Side-chain preferences of a minibinder against a pRiA4b Orf3-like protein

A binder at this site has to cover aromatic and methionine side chains while accommodating the charged groups around them, which are costly to remove from water without a partner. The site, made up mostly of helices and loops, belongs to a plasmid pRiA4b Orf3-like domain-containing protein from Paenisporosarcina. All structures and binding outcomes described here are computational predictions, and none comes from an experiment.

Target sequence: MKAYQFLVTLNYVKPKVRRRIIVPETLDFYDLHSIIQTSVGWTNSHLFNFSIDDSKNNKTIQLVGDEESVSENFGMAQYYMKNPPEEGSYEFRMYQRFIRTQLLLARDVDLTKYVHDSPVFRYMYDFGDSWDHEVVLEQVVDDYAYNYPQLLEGKGTCPPEDVGGPPGYDEFKRVMKDKDDPEHAGMKAWAEGQGYQKFNLAKVNAVLKEEWCGQIK

Starting design, a helical minibinder of 94 residues: EKSAKQYLDFAQKQVDYAFEALDNADAFPFRLFRLLYALFQIAALEDSGTARKALGAVRHAVRLGESGRRGREPVEEIDRALGRVRRSHARSEQ

Here is the predicted structure of the unmutated complex.
Amino acid sequence: MKAYQFLVTLNYVKPKVRRRIIVPETLDFYDLHSIIQTSVGWTNSHLFNFSIDDSKNNKTIQLVGDEESVSENFGMAQYYMKNPPEEGSYEFRMYQRFIRTQLLLARDVDLTKYVHDSPVFRYMYDFGDSWDHEVVLEQVVDDYAYNYPQLLEGKGTCPPEDVGGPPGYDEFKRVMKDKDDPEHAGMKAWAEGQGYQKFNLAKVNAVLKEEWCGQIK
Amino acid sequence: EKSAKQYLDFAQKQVDYAFEALDNADAFPFRLFRLLYALFQIAALEDSGTARKALGAVRHAVRLGESGRRGREPVEEIDRALGRVRRSHARSEQ
Repeated sequence: MKAYQFLVTLNYVKPKVRRRIIVPETLDFYDLHSIIQTSVGWTNSHLFNFSIDDSKNNKTIQLVGDEESVSENFGMAQYYMKNPPEEGSYEFRMYQRFIRTQLLLARDVDLTKYVHDSPVFRYMYDFGDSWDHEVVLEQVVDDYAYNYPQLLEGKGTCPPEDVGGPPGYDEFKRVMKDKDDPEHAGMKAWAEGQGYQKFNLAKVNAVLKEEWCGQIK
Repeated sequence: EKSAKQYLDFAQKQVDYAFEALDNADAFPFRLFRLLYALFQIAALEDSGTARKALGAVRHAVRLGESGRRGREPVEEIDRALGRVRRSHARSEQ
């Protein structure tokens, strides 16, 4: 079957965190979100979006996980289409920016819809911590032999959940390196309590196979 | 169709996000834009004077933000105005 090879890079983090994954083409963007979560080592405990430039239509496509946001965005679009703001007003300027973004439910959008025309896109996880990623389609594999996704390679350990974004992770790393820091023992226990661990390719692939094997058409 | 309560809950989320976005010149205006929309819907559903007054608080915050004076106090005033809309809604459901 056809599959997509993606390189996922976590931005603003040192040492570098990246994951090279291969996923069957039949999957949707919610599936891709789940695979990225497993591959980096997070718990899918926060909101996410994908942000994709659709330059053919002069739009940004945002894919989200919650139906409420999509429903509200649709209602806003209908309201302002029927009640156009006065030209030159604040509402007009915001409406012009609003219509350049299309909000869709990630579960309703197949990967094939966008990844060929937009091979570089963004993935944001946790809007408070702002874990921003670049996702690059590296190649299409025509003869993929497996019916489940795989992690081909990875680098770096993913920051712990709720650490406070890139600045908080910088502080976490500083404290963890210094056994004499008064916060060292507490921070180490906190991280261990949530399952923070070094990146392990074989463990990730075992989870991916268990979750996805037998799920593909 | 959404209820006035659903629009009130949505508006409260936008107030909370506006507090978080005070330092983000790109995100903050969109929070106010969404607030205007929610309050328009509440005013249409309940014909409420409190919702129209809350629109004034949001428009004031808009004018300050456009002059480069984003601040916590205008958002706090919106939050108080929204509280009045919630109480007015609760009374109308008797």

Each mutant is made from the running best, initially the starting design, and compared with it. Substitutions are always in the binder.

Changing aspartate 23 to arginine, in the loop after helix 1, gives a mutant that underperforms badly in silico. Asp23 has no consistent partner on the target, and the mutant cannot be placed reliably, so the contacts do not explain the drop. The starting design stays.

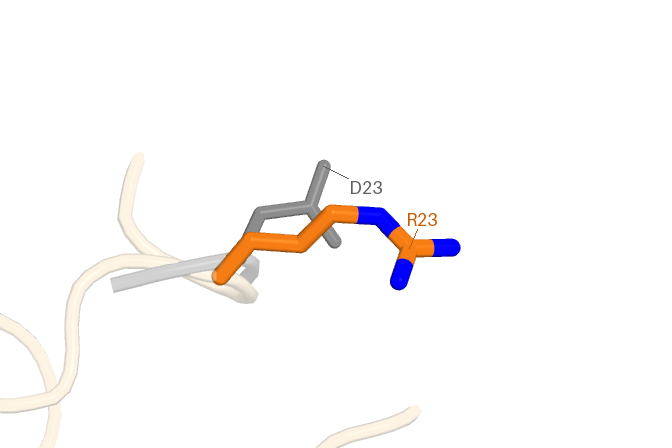
Aspartate 23 to arginine, overlaid on the earlier pose, with the old side chain gray and the new one orange; target residues, blue in close-ups, are too distant to appear here. Dashes in these pictures mark polar contacts in a single prediction; a bond that most other predictions lack is treated as absent in the text.

With lysine 2 to asparagine and arginine 59 to asparagine, the modelled interface deteriorates sharply. Lys2, near the binder's N terminus, had a salt bridge to target Glu72 and a hydrogen bond to Ser71, while Arg59 in helix 3 paired with target Glu91. No dependable binding mode emerges. Losing these charge pairs is a plausible cause, though their shares cannot be separated, and neither substitution is kept.

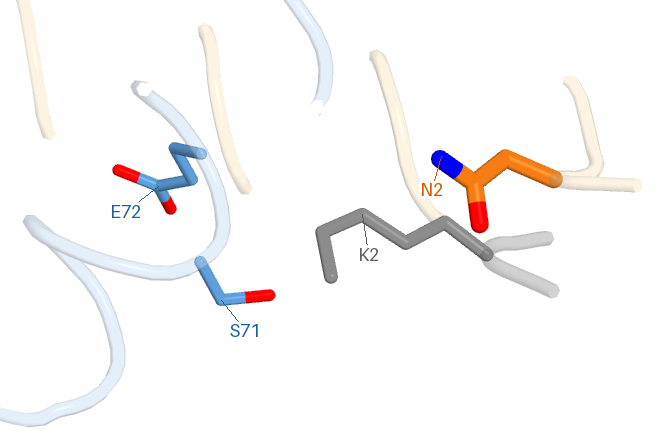
Lysine 2 to asparagine, beside target Ser71 and Glu72.

Phenylalanine 30 to methionine, in helix 2, is expected to enhance affinity. The ring lay against target Arg97 and Phe98; methionine keeps both and also reaches Met94, perhaps because a flexible chain follows this surface more easily. This mutant becomes the running best.

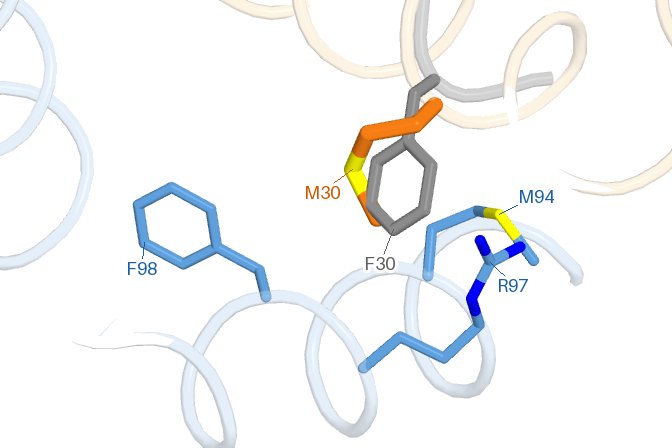
Phenylalanine 30 to methionine, with target Met94, Arg97 and Phe98.

Methionine 30 to aspartate together with phenylalanine 40 to lysine, both in helix 2, outperforms the running best in silico. Lys40 preserves the ring's contact with target Tyr79 and adds a salt bridge to Glu91, a natural role for a hydrocarbon chain with a positive tip. Asp30 only grazes target Tyr90 and Met94, and binder Asp26 loses a backbone hydrogen bond with target Arg97, while binder Phe10 and Lys13 gain packing against target Glu68. Lys40's salt bridge may outweigh the losses, but its effect is not isolated. Both substitutions are carried forward.

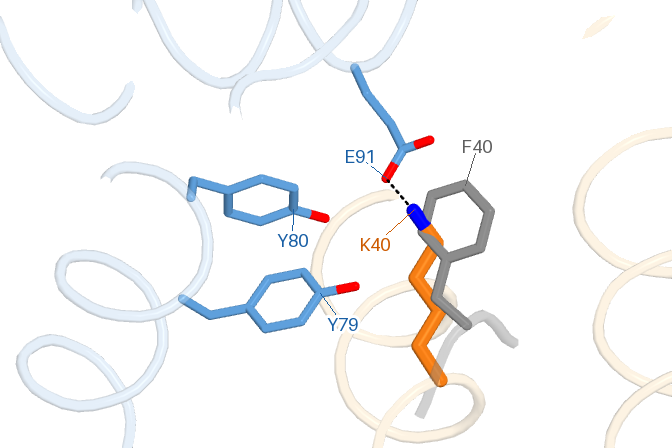
Phenylalanine 40 to lysine, with target Tyr79, Tyr80 and Glu91.

On this background, aspartate 23 to arginine leaves predicted affinity about the same. Either residue merely brushes target Gly128, and the substitution is not kept. The contrast with its earlier result shows how much an outcome can depend on the surrounding sequence.

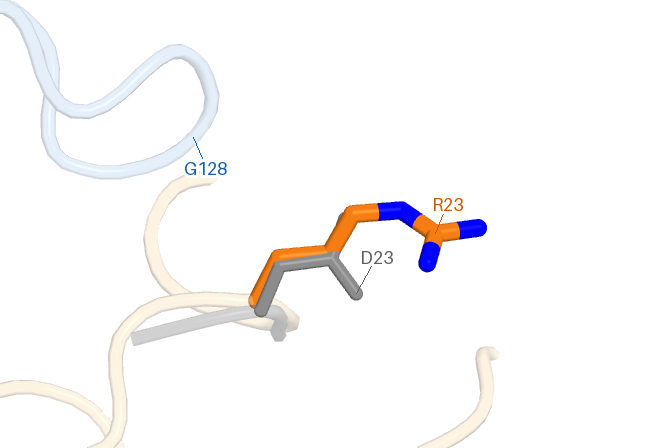
Aspartate 23 to arginine, near target Gly128.

Tyrosine 37 to tryptophan, in helix 2, is expected to reduce affinity. Tyrosine rests on target Gly75, Met76 and Tyr79, and the larger indole adds Glu72 and Tyr80. However, binder Arg34 loses its hydrogen bond and packing with target Ser69, suggesting that the extra bulk disturbs a neighbour. Tyr37 stays.

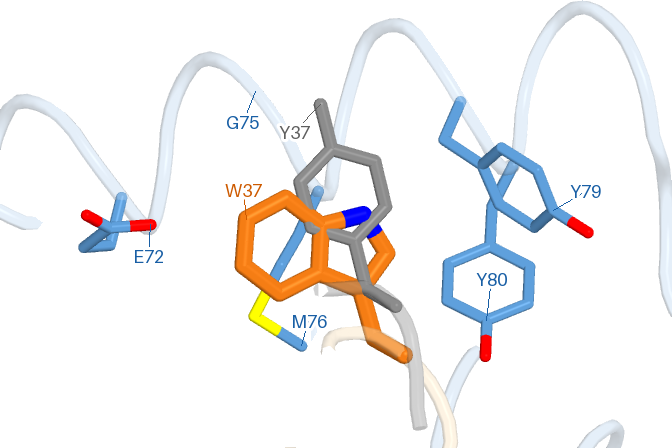
Tyrosine 37 to tryptophan, among target Glu72, Gly75, Met76, Tyr79 and Tyr80.

The mutant carrying arginine 31 to leucine underperforms in silico by a wide margin. From helix 2, Arg31 forms a salt bridge with target Asp66 and a hydrogen bond with Ser69. Leucine can make neither and finds no lasting partner, and binder Lys13, Glu20 and Pro29 also lose packing. Arg31 appears to be a polar anchor and is retained.

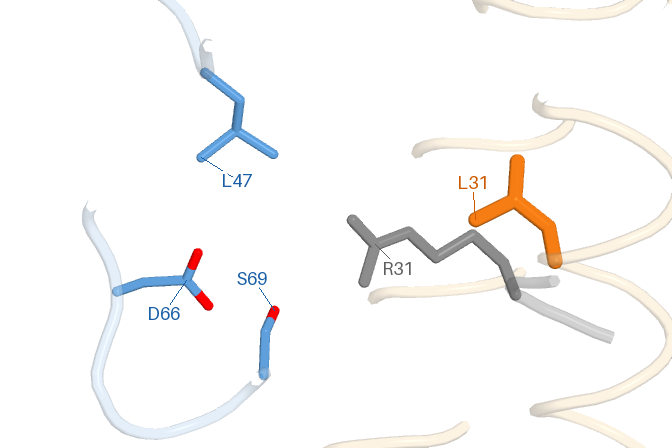
Arginine 31 to leucine, with target Leu47, Asp66 and Ser69.

When phenylalanine 10 to arginine is combined with lysine 40 to aspartate, the modelled interface deteriorates. In helix 1, Phe10 lay against target Glu68 and Glu72, and Arg10 forms salt bridges with both, but binder Lys2 loses its hold on that same Glu72. Asp40 gives up the bridge to target Glu91 and most contact with Tyr79. A short acid near a glutamate is probably unfavourable, although either substitution could be responsible. Both are dropped.

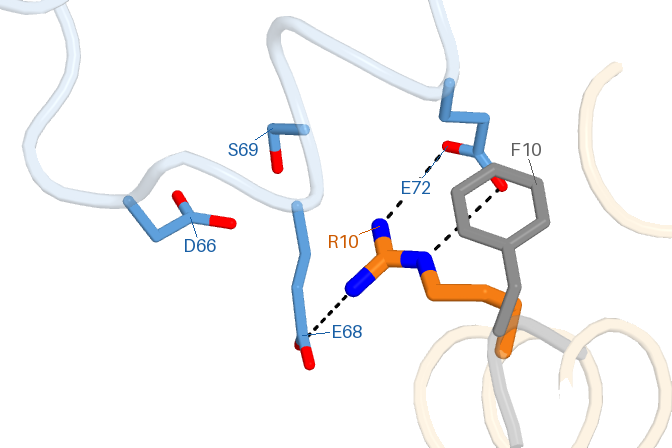
Phenylalanine 10 to arginine, with target Asp66, Glu68, Ser69 and Glu72.

Aspartate 23 to arginine paired with proline 29 to histidine improves the modelled interface. Arg23 now hydrogen-bonds to the backbone of target Gly128 and Gly164 and forms a salt bridge with Asp129. His29, early in helix 2, keeps proline's contacts with target Tyr90 and Met94 and adds a hydrogen bond to Tyr90. Binder Asp26 also regains its backbone hydrogen bond with target Arg97. Since Arg23 alone made little difference, His29 seems to help either directly or by letting the arginine engage. The double mutant becomes the running best.

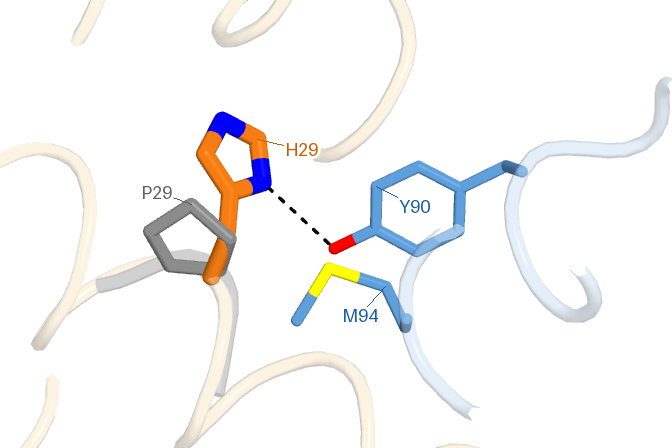
Proline 29 to histidine, against target Tyr90 and Met94.

Leucine 36 to isoleucine, in helix 2, makes no appreciable difference in silico. Both isomers sit against target Tyr90 and Glu91, and a salt bridge gained between binder Arg59 and target Glu91 brings no evident benefit. Leu36 remains.

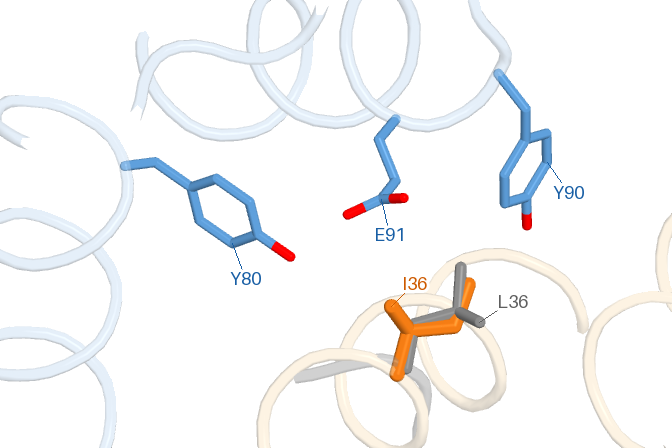
Leucine 36 to isoleucine, with target Tyr80, Tyr90 and Glu91.

Glutamine 14 to leucine with phenylalanine 33 to valine is expected to reduce affinity greatly. Gln14, in helix 1, only skims target Asp66 and Ser69, whereas Phe33, in helix 2, nestles among target Met76, Tyr80, Glu91, Met94, Tyr95 and Phe98. The mutant's placement is uncertain. Valine is probably too small for this largely hydrophobic pocket, though a contribution from Leu14 cannot be excluded. Neither is kept.

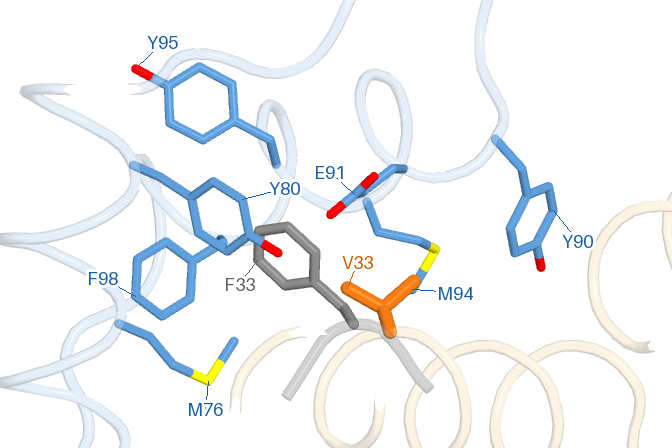
Phenylalanine 33 to valine, with target residues including Met76, Tyr80, Met94, Tyr95 and Phe98.

A mutant with tyrosine 17 to tryptophan and glutamate 20 to threonine, both in helix 1, underperforms in silico. Trp17 stays on target Leu47 but trades Asp66 for Phe127. Glu20 had hydrogen bonds to target His46 and, backbone to backbone, Gly128; the shorter threonine simply rests against Gly128. The lost hydrogen bonds may be part of the cost, as may contacts lost by binder Lys2, Phe10 and Lys13. The running best is unchanged.

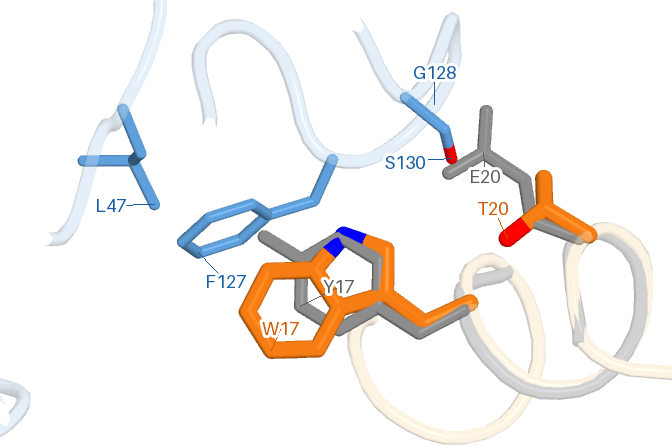
Tyrosine 17 to tryptophan and glutamate 20 to threonine, with the old binder overlaid on the new pose, near target Leu47, Phe127, Gly128 and Ser130.

After asparagine 24 to valine and glutamine 41 to tyrosine, the modelled interface deteriorates severely. Loop residue Asn24 had leaned on target Phe127, and Gln41 in helix 2 on target Tyr79. Both replacements are more hydrophobic, but without a trustworthy model of the mutant complex the cause stays unclear. The pair is set aside.

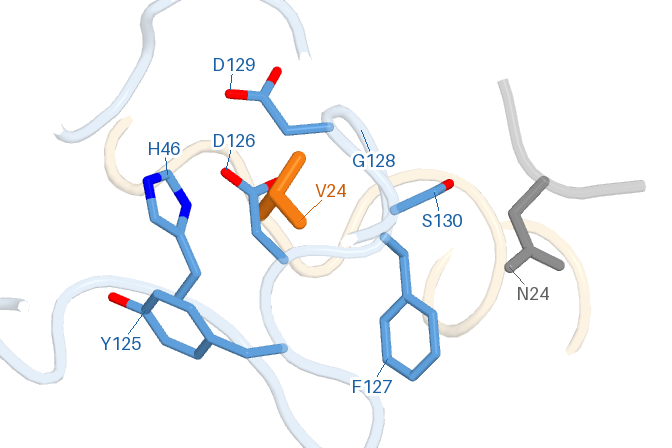
Asparagine 24 to valine, overlaid on the earlier pose, near target His46 and Tyr125 through Ser130.

Arginine 34 to glutamine, in helix 2, is expected to reduce affinity. Arginine hydrogen-bonds to target Asn73 and the backbone of Ser69 while lying against Met76. Glutamine still engages Ser69 and Met76 but misses Asn73. Binder Arg23, Asp26 and His29 also lose polar contacts, so the longer side chain may help seat the whole binder. Arg34 stays.

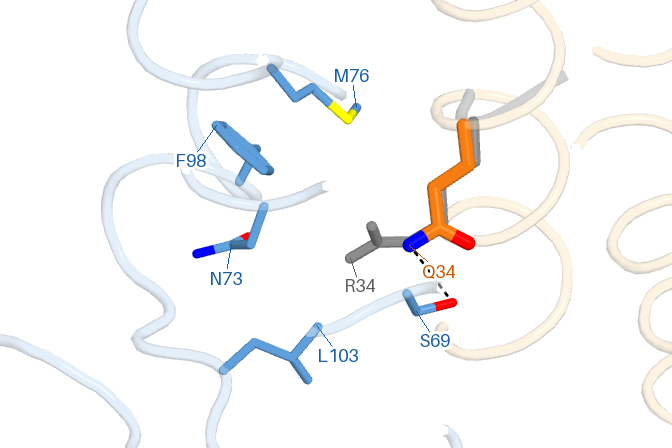
Arginine 34 to glutamine, with target Ser69, Asn73, Met76, Phe98 and Leu103.

Aspartate 30 to methionine combined with glutamine 41 to methionine underperforms heavily in silico. In the running best, Asp30 now has a salt bridge to target Arg97. Met30 exchanges it for packing against target Met94, and binder Asp26 loses its backbone hydrogen bond with target Arg97. Met41 contacts target Tyr79 as glutamine did. The loosened grip on Arg97 is a plausible cause, but methionine earlier outperformed phenylalanine at position 30, and Met41 may share the responsibility. Neither is carried forward.

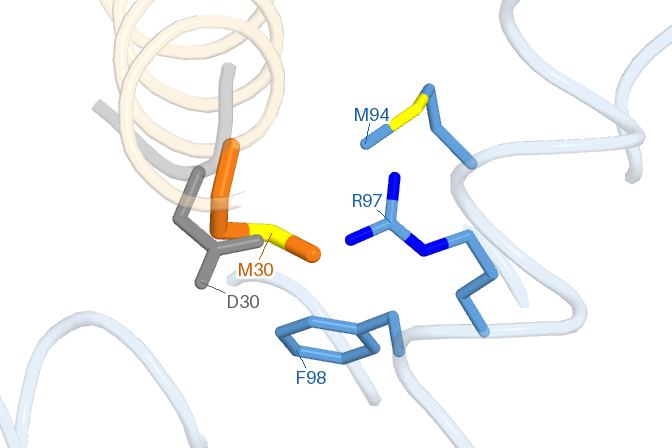
Aspartate 30 to methionine, with target Met94, Arg97 and Phe98.

The best design overall differs from the start by aspartate 23 to arginine, proline 29 to histidine, phenylalanine 30 to aspartate and phenylalanine 40 to lysine. It far outperforms the start in silico, and its interface is predicted with confidence.

Its sequence: EKSAKQYLDFAQKQVDYAFEALRNADAFHDRLFRLLYALKQIAALEDSGTARKALGAVRHAVRLGESGRRGREPVEEIDRALGRVRRSHARSEQ

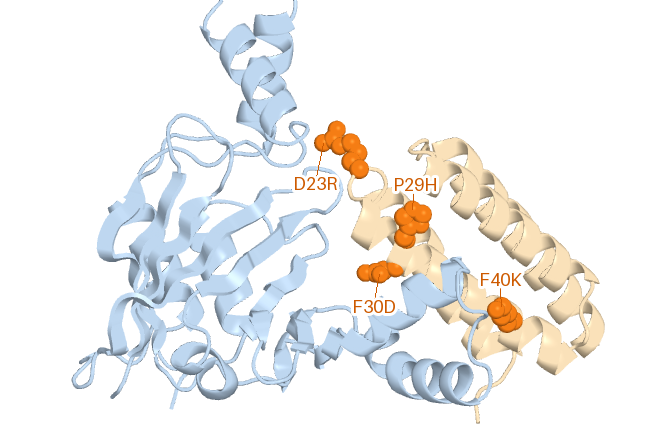
The whole final complex, with the target pale blue, the binder pale orange and the side chains that differ from the start as orange spheres.

The predictions favour a binder whose helix 2 presents a closely fitted hydrophobic centre: phenylalanine at 33 in the target's aromatic and methionine pocket, tyrosine at 37, and leucine or isoleucine at 36. Around it they favour polar side chains matched to target partners, most clearly Arg31 for target Asp66 and Ser69, and Arg34 for target Ser69 and Asn73. Paired substitutions give less direct support to Lys40 for target Tyr79 and Glu91, Asp30 for target Arg97, Glu20 for target His46, and His29 with Arg23 for target Tyr90 and the Asp129 loop.

The predictions argue against enlarging position 37 to tryptophan or replacing the arginines at 31 and 34 with shorter neutral residues. With less certainty about the individual positions, they also disfavour shrinking 33, putting an acid at 40, removing the positive charges at 2 and 59 together, and making 24 and 41 more hydrophobic.